Designing a minibinder against YusO

The site on YusO, a putative HTH-type transcriptional regulator from Eubacteriales, poses a problem of mixed chemistry. Its helices present oily and aromatic side chains among polar and charged ones, so a binder must cover the former without stranding the latter away from water. All structures and binding outcomes here are predictions from computed models, not measurements.

Target sequence: MDEKTTIDSLEIISEMAKVSKLTNKINDKFYKRFKLTRIQFTALGFLYVVGETGYSLSEISEKLDITKPSASTLIDRMVKLSMVERVSNKEDRRRIRIIITSYGKEIMEEALKLNEEFKKKSLSFLTEEERLTFYKLLLKIKNNLIKDYEE

Starting binder, 91 residues: SSFFLNSPQGKVYFRFQPFPAVALKALILVLLKPLVKFEMKDDPESLKKGKEILEKMKKALKSGDFDKFDEEAEKAIDHLREFRKRIKAEQ

Predicted structure:
């Protein structure tokens, strides 16, 4: 019997969505290694990138798309974990900024190190030919999407 | 850039995730958007519902609520499947 299959684009996207669900589990195991919730880890990432400038509570609330009371509770817990601290502005002591601590930096730097190890092995389960084909297909998708966005 | 992966939020998620989940999720959203817009363009109720789901996906991605993102992605896929089935039956 000839197994000729026409694969619809929605079926491809559906399979991508199944893979997407699996990545949540993989990433959740990663956050658990640092004893952080996903949102705590994400907040720490933002504070790591901004460095000594830090963020106000309002900026954290915006970055995480949560309410200010929720952001305040989150920051209180992270302060108790010694990952971040509240620092007064030198010109306006009423303006509080949240900055990452040395301990918080160590956590994020270990996370980056593990991520780089993962990236080196990313797609290694594919053959060279499969990686080349996938790359070419991604280029086709990218080029098609650029045309749509330029309308 | 208007693409989510180039935003400060996207760069943080991509940099600190051990599996590049955010890139895959962003691609899913980008690929679903034209299907909703093109296929449902002549059915305002279906288009409105599809756009609402896409917006929920975008918000979930921005906030890092990746379980919510995947839940809404399934709804968008189901919405497209049911729309296609209905249109075929009306022929």
């Amino acid at each position: 019997m000839d197994e000729k299959t026409t694969i619809d684009s929605l079926e491809i996207i559906s399979e991508m969505a199944k893979v997407s669900k699996l990545t949540n589990k993989i990433n959740d195991k990663f956050y658990k290694r640092f004893k952080l919730t996903r949102i705590q880890f994400t907040a720490l990432g933002f504070l790591y990138v901004v460095g000594e400038t830090g963020y106000s509570l309002s900026e954290i609330s915006e970055k995480l798309d949560i309410t200010k009371p929720s952001a305040s509770t989150l920051i209180d817990r992270m302060v108790k974990l010694s990952m971040v601290e509240r620092v007064s502005n030198k010109e306006d002591r009423r303006r509080i900024r949240i900055i990452i601590t040395s301990y918080g930096k160590e956590i994020m730097e270990e996370a980056l190190k593990l991520n780089e190890e993962f990236k080196k092995k990313s797609l290694s389960f594919l053959t060279e030919e499969e990686r080349l084909t996938f790359y070419k297909l991604l280029l086709k998708i990218k080029n098609n999407l650029i045309k749509d966005y330029e309308e | 850039s208007s693409f989510f992966l180039n935003s400060p939020q996207g760069k943080v998620y991509f940099r600190f995730q051990p599996f590049p989940a955010v890139a895959l999720k962003a691609l899913i959203l980008v690929l679903l958007k034209p299907l909703v817009k093109f296929e449902m363009k002549d059915d305002p109720e279906s288009l409105k519902k599809g756009k609402e789901i896409l917006e929920k996906m975008k918000k979930a991605l921005k906030s890092g609520d990746f379980d919510k993102f995947d839940e809404e992605a399934e709804k968008a896929i189901d919405h497209l499947r049911e729309f296609r089935k209905r249109i075929k039956a009306e022929q």

Each trial alters the parent, the best design so far, and is compared with it. Substitutions are always in the binder, and the residues they contact are the target's.

1. Q: Binder E71, in helix 4, has no steady target contact. What does E to D at position 71 do? A: Predicted binding is about unchanged, and the parent stays. D71 only grazes target K21, so shortening this acid probably has little at stake.

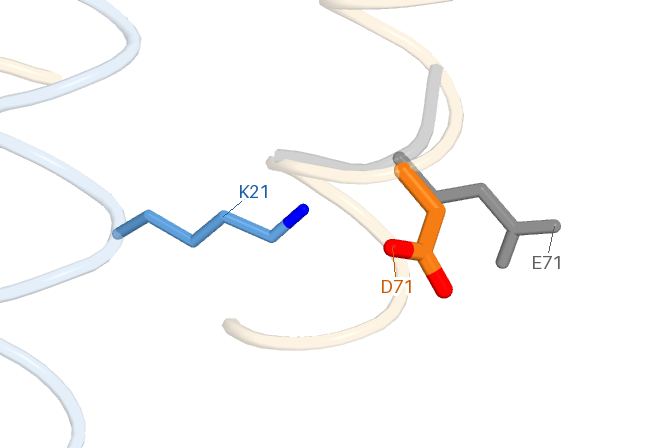
E to D at position 71 near target K21, with the old side chain gray, the new one orange and target residues blue. The close-ups each come from a single predicted structure, whose polar contacts are dashed; the text follows the consensus of the predictions, so the two can differ.

2. Q: Binder Q17, in the loop after helix 1, makes a backbone hydrogen bond to target N115. How does Q to E at position 17 fare? A: It is expected to enhance affinity, and becomes the parent. E17 keeps that bond, adds hydrogen bonds to target N27 and Y31, and forms a salt bridge with R38. A carboxylate likely suits this cluster of donors and positive charge better than a neutral amide.

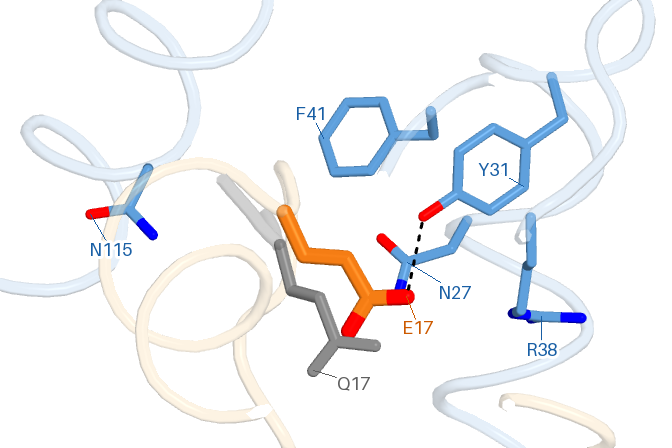
Q to E at position 17, with target N27, Y31, R38 and N115.

3. Q: In helix 1, binder Q9 contacts target T42 and the K63 backbone, while F14 rests on K119 and makes backbone hydrogen bonds to N115 and K119. Binder P34, in helix 2, has no steady contact. What follows from Q to K at position 9, F to M at position 14 and P to K at position 34? A: The modelled interface holds level, so none is kept. K9 moves to target F46 and L64, M14 retains only the K119 bond, and K34 reaches L145 and pairs with D148. Gains and losses may cancel.

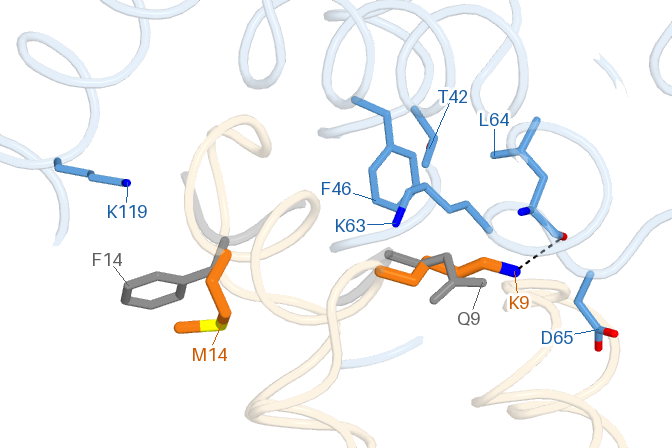
Q to K at position 9 and F to M at position 14, with target T42, F46, L64 and K119.

4. Q: Binder F14 contacts target N115 and K119, neighboring R15 makes a backbone hydrogen bond to N115, and V30 in helix 2 touches L145. What about F to M at position 14, R to K at position 15 and V to G at position 30? A: The modelled interface improves, and all three join E17 in the parent. The backbone bonds persist, while M14 stops packing on target K119 and G30 leaves L145. Helix 1 gains packing on target T42, K63 and L64, which may help, but no single substitution can be credited.

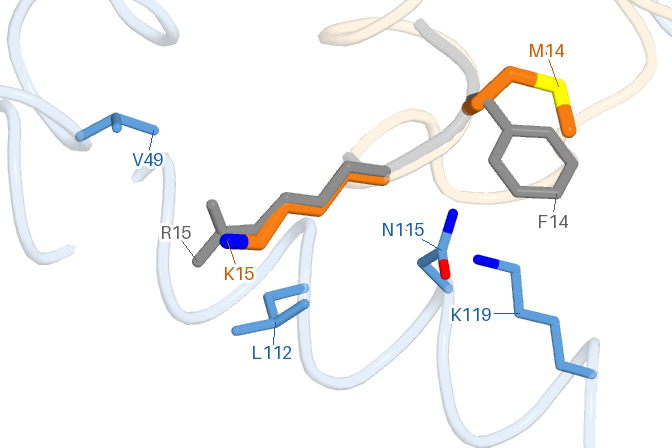
F to M at position 14 and R to K at position 15, with target L112, N115 and K119.

5. Q: Binder Q9 now lies against target T42 and L64. What does K do alone, as Q to K at position 9? A: The result is a predicted loss, and the parent stays. K9 trades target T42 for F46 and bonds to the L64 backbone, while binder V12 and Y13 lose target F41. That shift may be the cost, perhaps offset by other substitutions in trial 3.

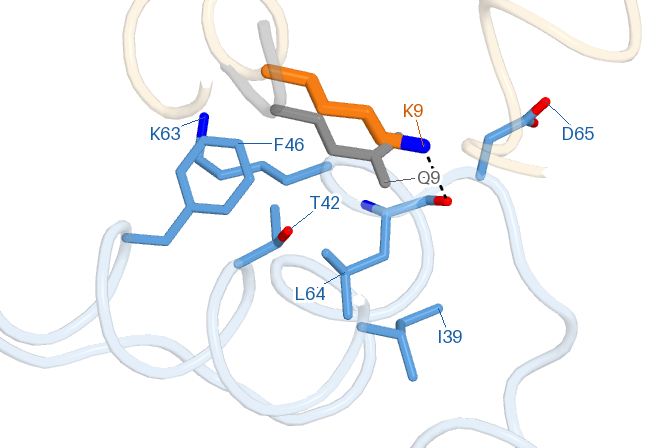
Q to K at position 9, with target T42, F46 and L64.

6. Q: Binder E74, in helix 4, forms a salt bridge with target K21. How does E to D at position 74 compare? A: Expected affinity is much the same, and the parent stands. D74 still makes the bridge, probably because the flexible lysine can meet either acid.

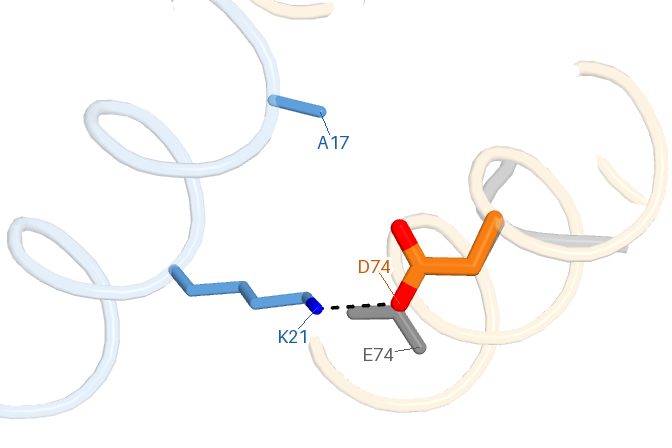
E to D at position 74, with target A17 and K21.

7. Q: Binder R84, in helix 4, pairs with target D8 and lies on L10. What comes of R to N at position 84? A: This is expected to be a weaker binder and is dropped. N84 merely brushes target L10 and loses the salt bridge, apparently lacking both the reach and the charge.

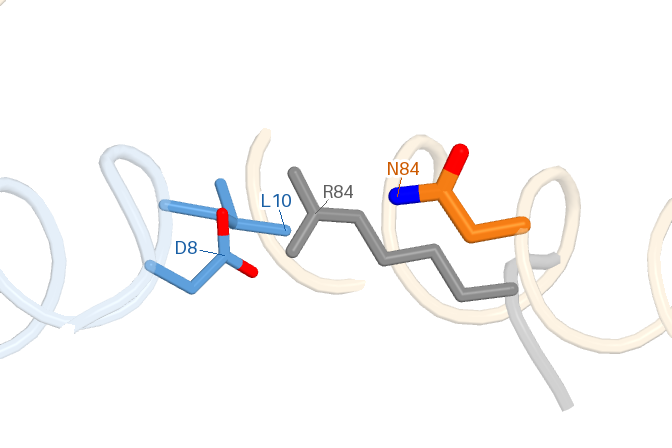
R to N at position 84, with target D8 and L10.

8. Q: Binder I77, in helix 4, nestles against target L10, I13 and S14. What is the effect of I to V at position 77? A: The modelled interaction gets weaker, so isoleucine stays. V77 loses target I13, suggesting that one carbon fewer leaves this oily patch underfilled.

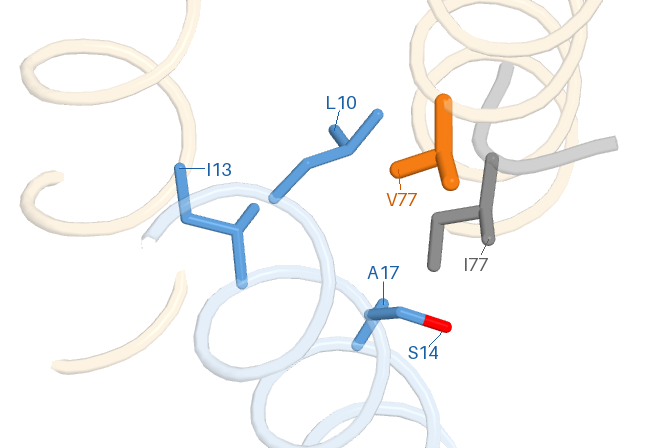
I to V at position 77, with target L10, I13 and S14.

9. Q: Binder K25, in helix 2, hydrogen-bonds to target N24 and to both the side chain and backbone of S20. How does K to R at position 25 fare? A: It brings a large predicted loss and is discarded. R25 keeps the other bonds but loses the one to the target's S20 side chain. The charge is unchanged, so the broad guanidinium may fit poorly where a compact ammonium sat.

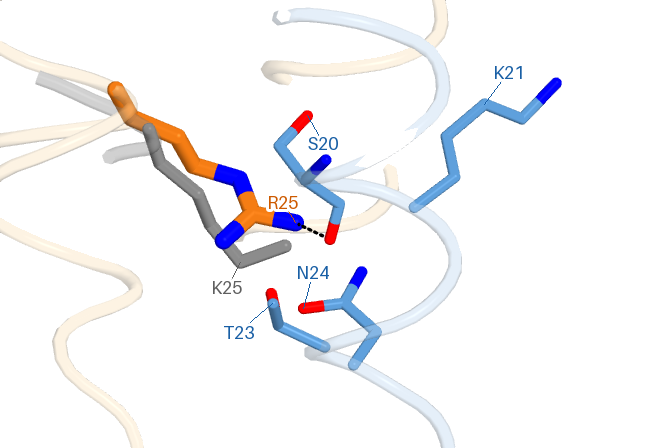
K to R at position 25, with target S20 and N24.

10. Q: Binder R81, in helix 4, hydrogen-bonds to target S14. What does R to Y at position 81 do? A: The modelled interface deteriorates sharply, and arginine is retained. Y81 rests on target L10 instead, and that packing apparently cannot replace a flexible, charged donor.

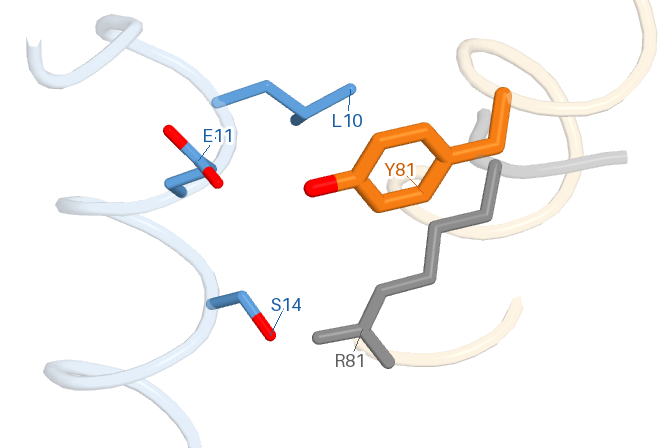
R to Y at position 81, with target L10, E11 and S14.

11. Q: Binder F16, in helix 1, sits among target F41, Y48, V49, M108 and L112. Loop residue P18 touches F30 and L114, and I28 in helix 2 covers M16 and A17. What follows from F to Y at position 16, P to R at position 18 and I to A at position 28? A: The set is expected to reduce affinity greatly and is dropped. Y16 loses target V49, R18 finds new packing but approaches the like-charged R33, and A28 only skims I13 and M16. A hydroxyl in oily surroundings, repulsion and lost bulk could each contribute.

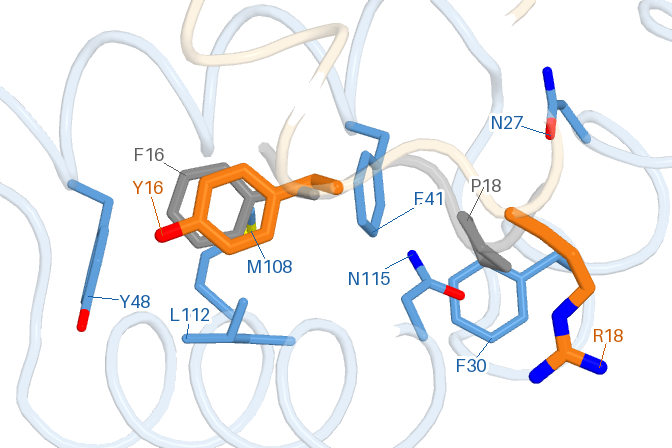
F to Y at position 16 and P to R at position 18, with target F30, F41, Y48 and L112.

12. Q: Binder Q9 touches target T42 and L64, while the loop's P18 meets F30 and L114 and its P20 meets F118. What about Q to T at position 9, P to H at position 18 and P to V at position 20? A: The modelled interaction gets far weaker, and the parent stays. The binder shifts, leaving T9 on target Y48, H18 on R38 and V20 without a steady partner. Removing the prolines may loosen the loop, though their effect is not isolated.

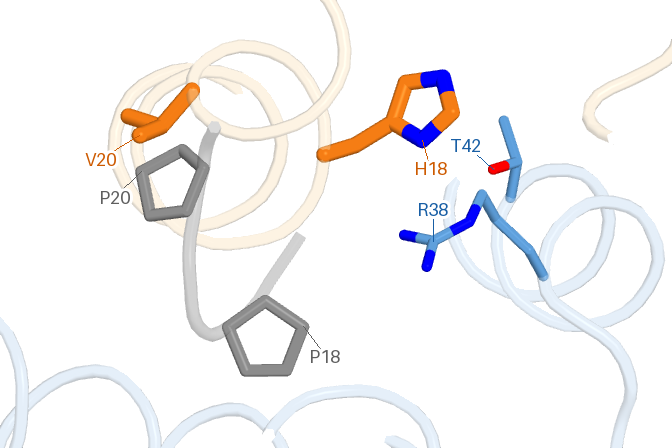
P to H at position 18 and P to V at position 20, with target R38 and T42 and the old binder laid onto the new pose.

13. Q: Binder Y13, in helix 1, lies across target R38, F41 and T42. How does Y to H at position 13 compare? A: This is expected to be a much weaker binder and is not kept. H13 touches only target T42, so the smaller, more polar ring probably cannot span the patch.

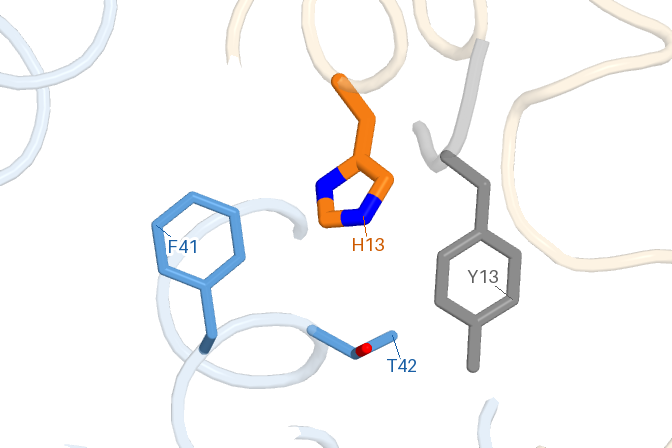
Y to H at position 13, with target F41 and T42 and the old binder laid onto the new pose.

14. Q: Binder L24, in helix 2, fits against target M16, V19 and S20. What comes of L to M at position 24? A: Predicted affinity falls steeply, so leucine stays. M24 loses target M16. Both side chains are hydrophobic, which suggests that leucine's branched shape matters.

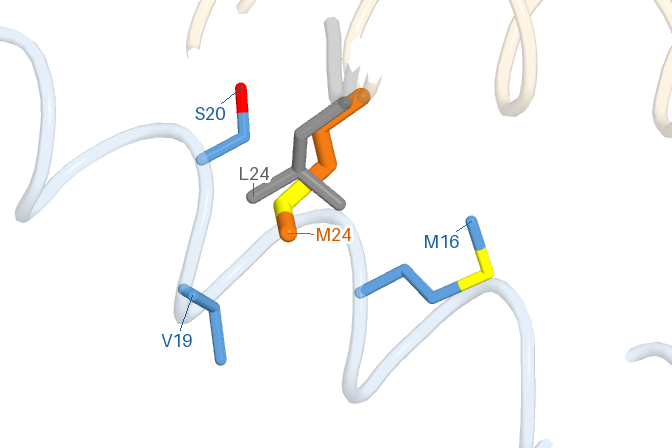
L to M at position 24, with target M16, V19 and S20.

15. Q: Binder Q9 contacts target T42 and L64, while R86 and I87 in helix 4 have no steady partners. What is the effect of Q to K at position 9, R to K at position 86 and I to V at position 87? A: The modelled interface deteriorates, and the parent stands. K86 and V87 remain uninvolved, and K9 repeats its contacts from trial 5, making it the likeliest cause.

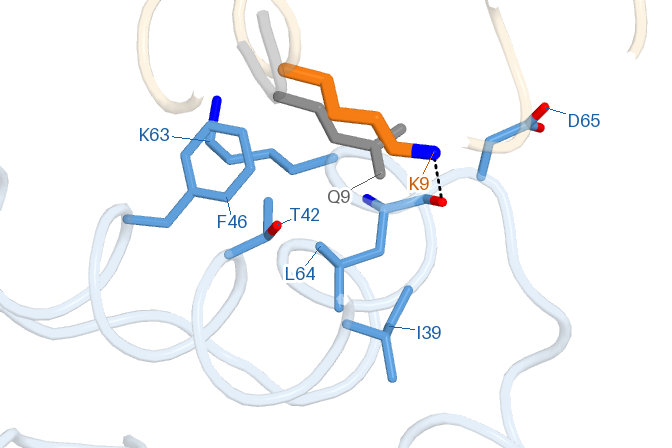
Q to K at position 9, with target T42, F46 and L64.

16. Q: Binder K15 makes a backbone hydrogen bond to target N115, E17 engages N27, Y31, R38 and N115, and K62 in helix 3 pairs with D65. What follows from K to R at position 15, E to D at position 17 and K to R at position 62? A: They give a predicted loss, and none is kept. R15 and R62 make only glancing contacts, and D17 keeps target Y31 and N115 but loses N27 and R38. Aspartate may be too short, although any of the three could contribute.

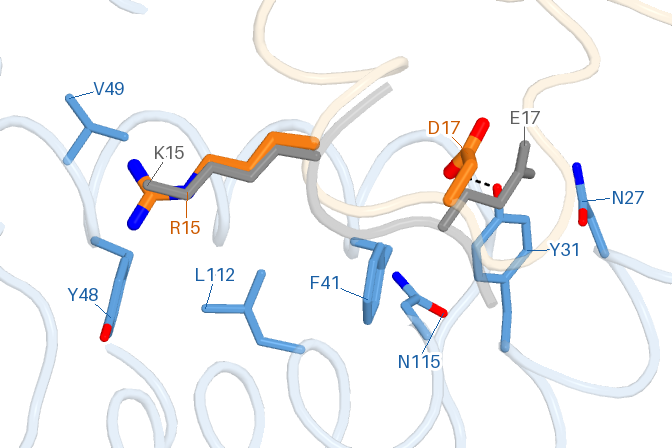
K to R at position 15 and E to D at position 17, with target N27, Y31 and N115.

The best design comes from trial 4 and carries M14, K15, E17 and G30. Its interface is confidently modelled, and it is predicted to bind far better than the start.

Final binder: SSFFLNSPQGKVYMKFEPFPAVALKALILGLLKPLVKFEMKDDPESLKKGKEILEKMKKALKSGDFDKFDEEAEKAIDHLREFRKRIKAEQ

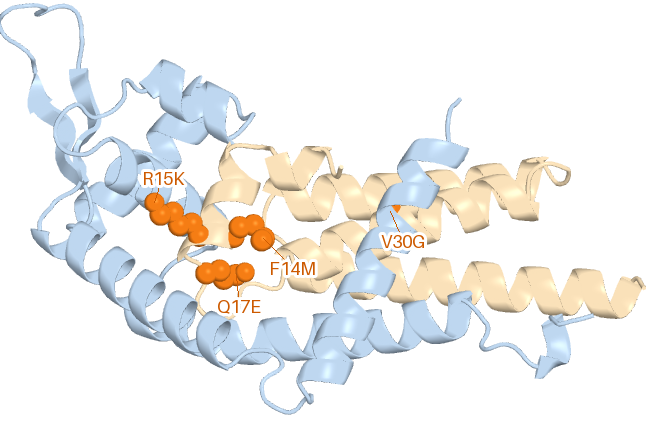
The final complex, with the target pale blue, the binder pale orange and side chains that differ from the start as orange spheres.

For this target, the predictions favor well-fitted packing beside precisely placed polar groups. Binder Y13 supplies a large ring over target R38, F41 and T42, while L24 and I77 supply branched hydrophobic side chains against target M16 and I13, respectively. Binder F16, P18, P20 and I28 also seem worth keeping, though they are varied only in combination.

Among polar positions, the models favor glutamate at 17 for target N27, Y31 and R38, lysine at 25 for S20 and N24, and arginines at 81 and 84 for S14 and D8. Either acid serves at 71 or 74. They disfavor lysine at 9, smaller side chains at 13, 77 and 84, and even conservative swaps such as methionine at 24 or arginine at 25.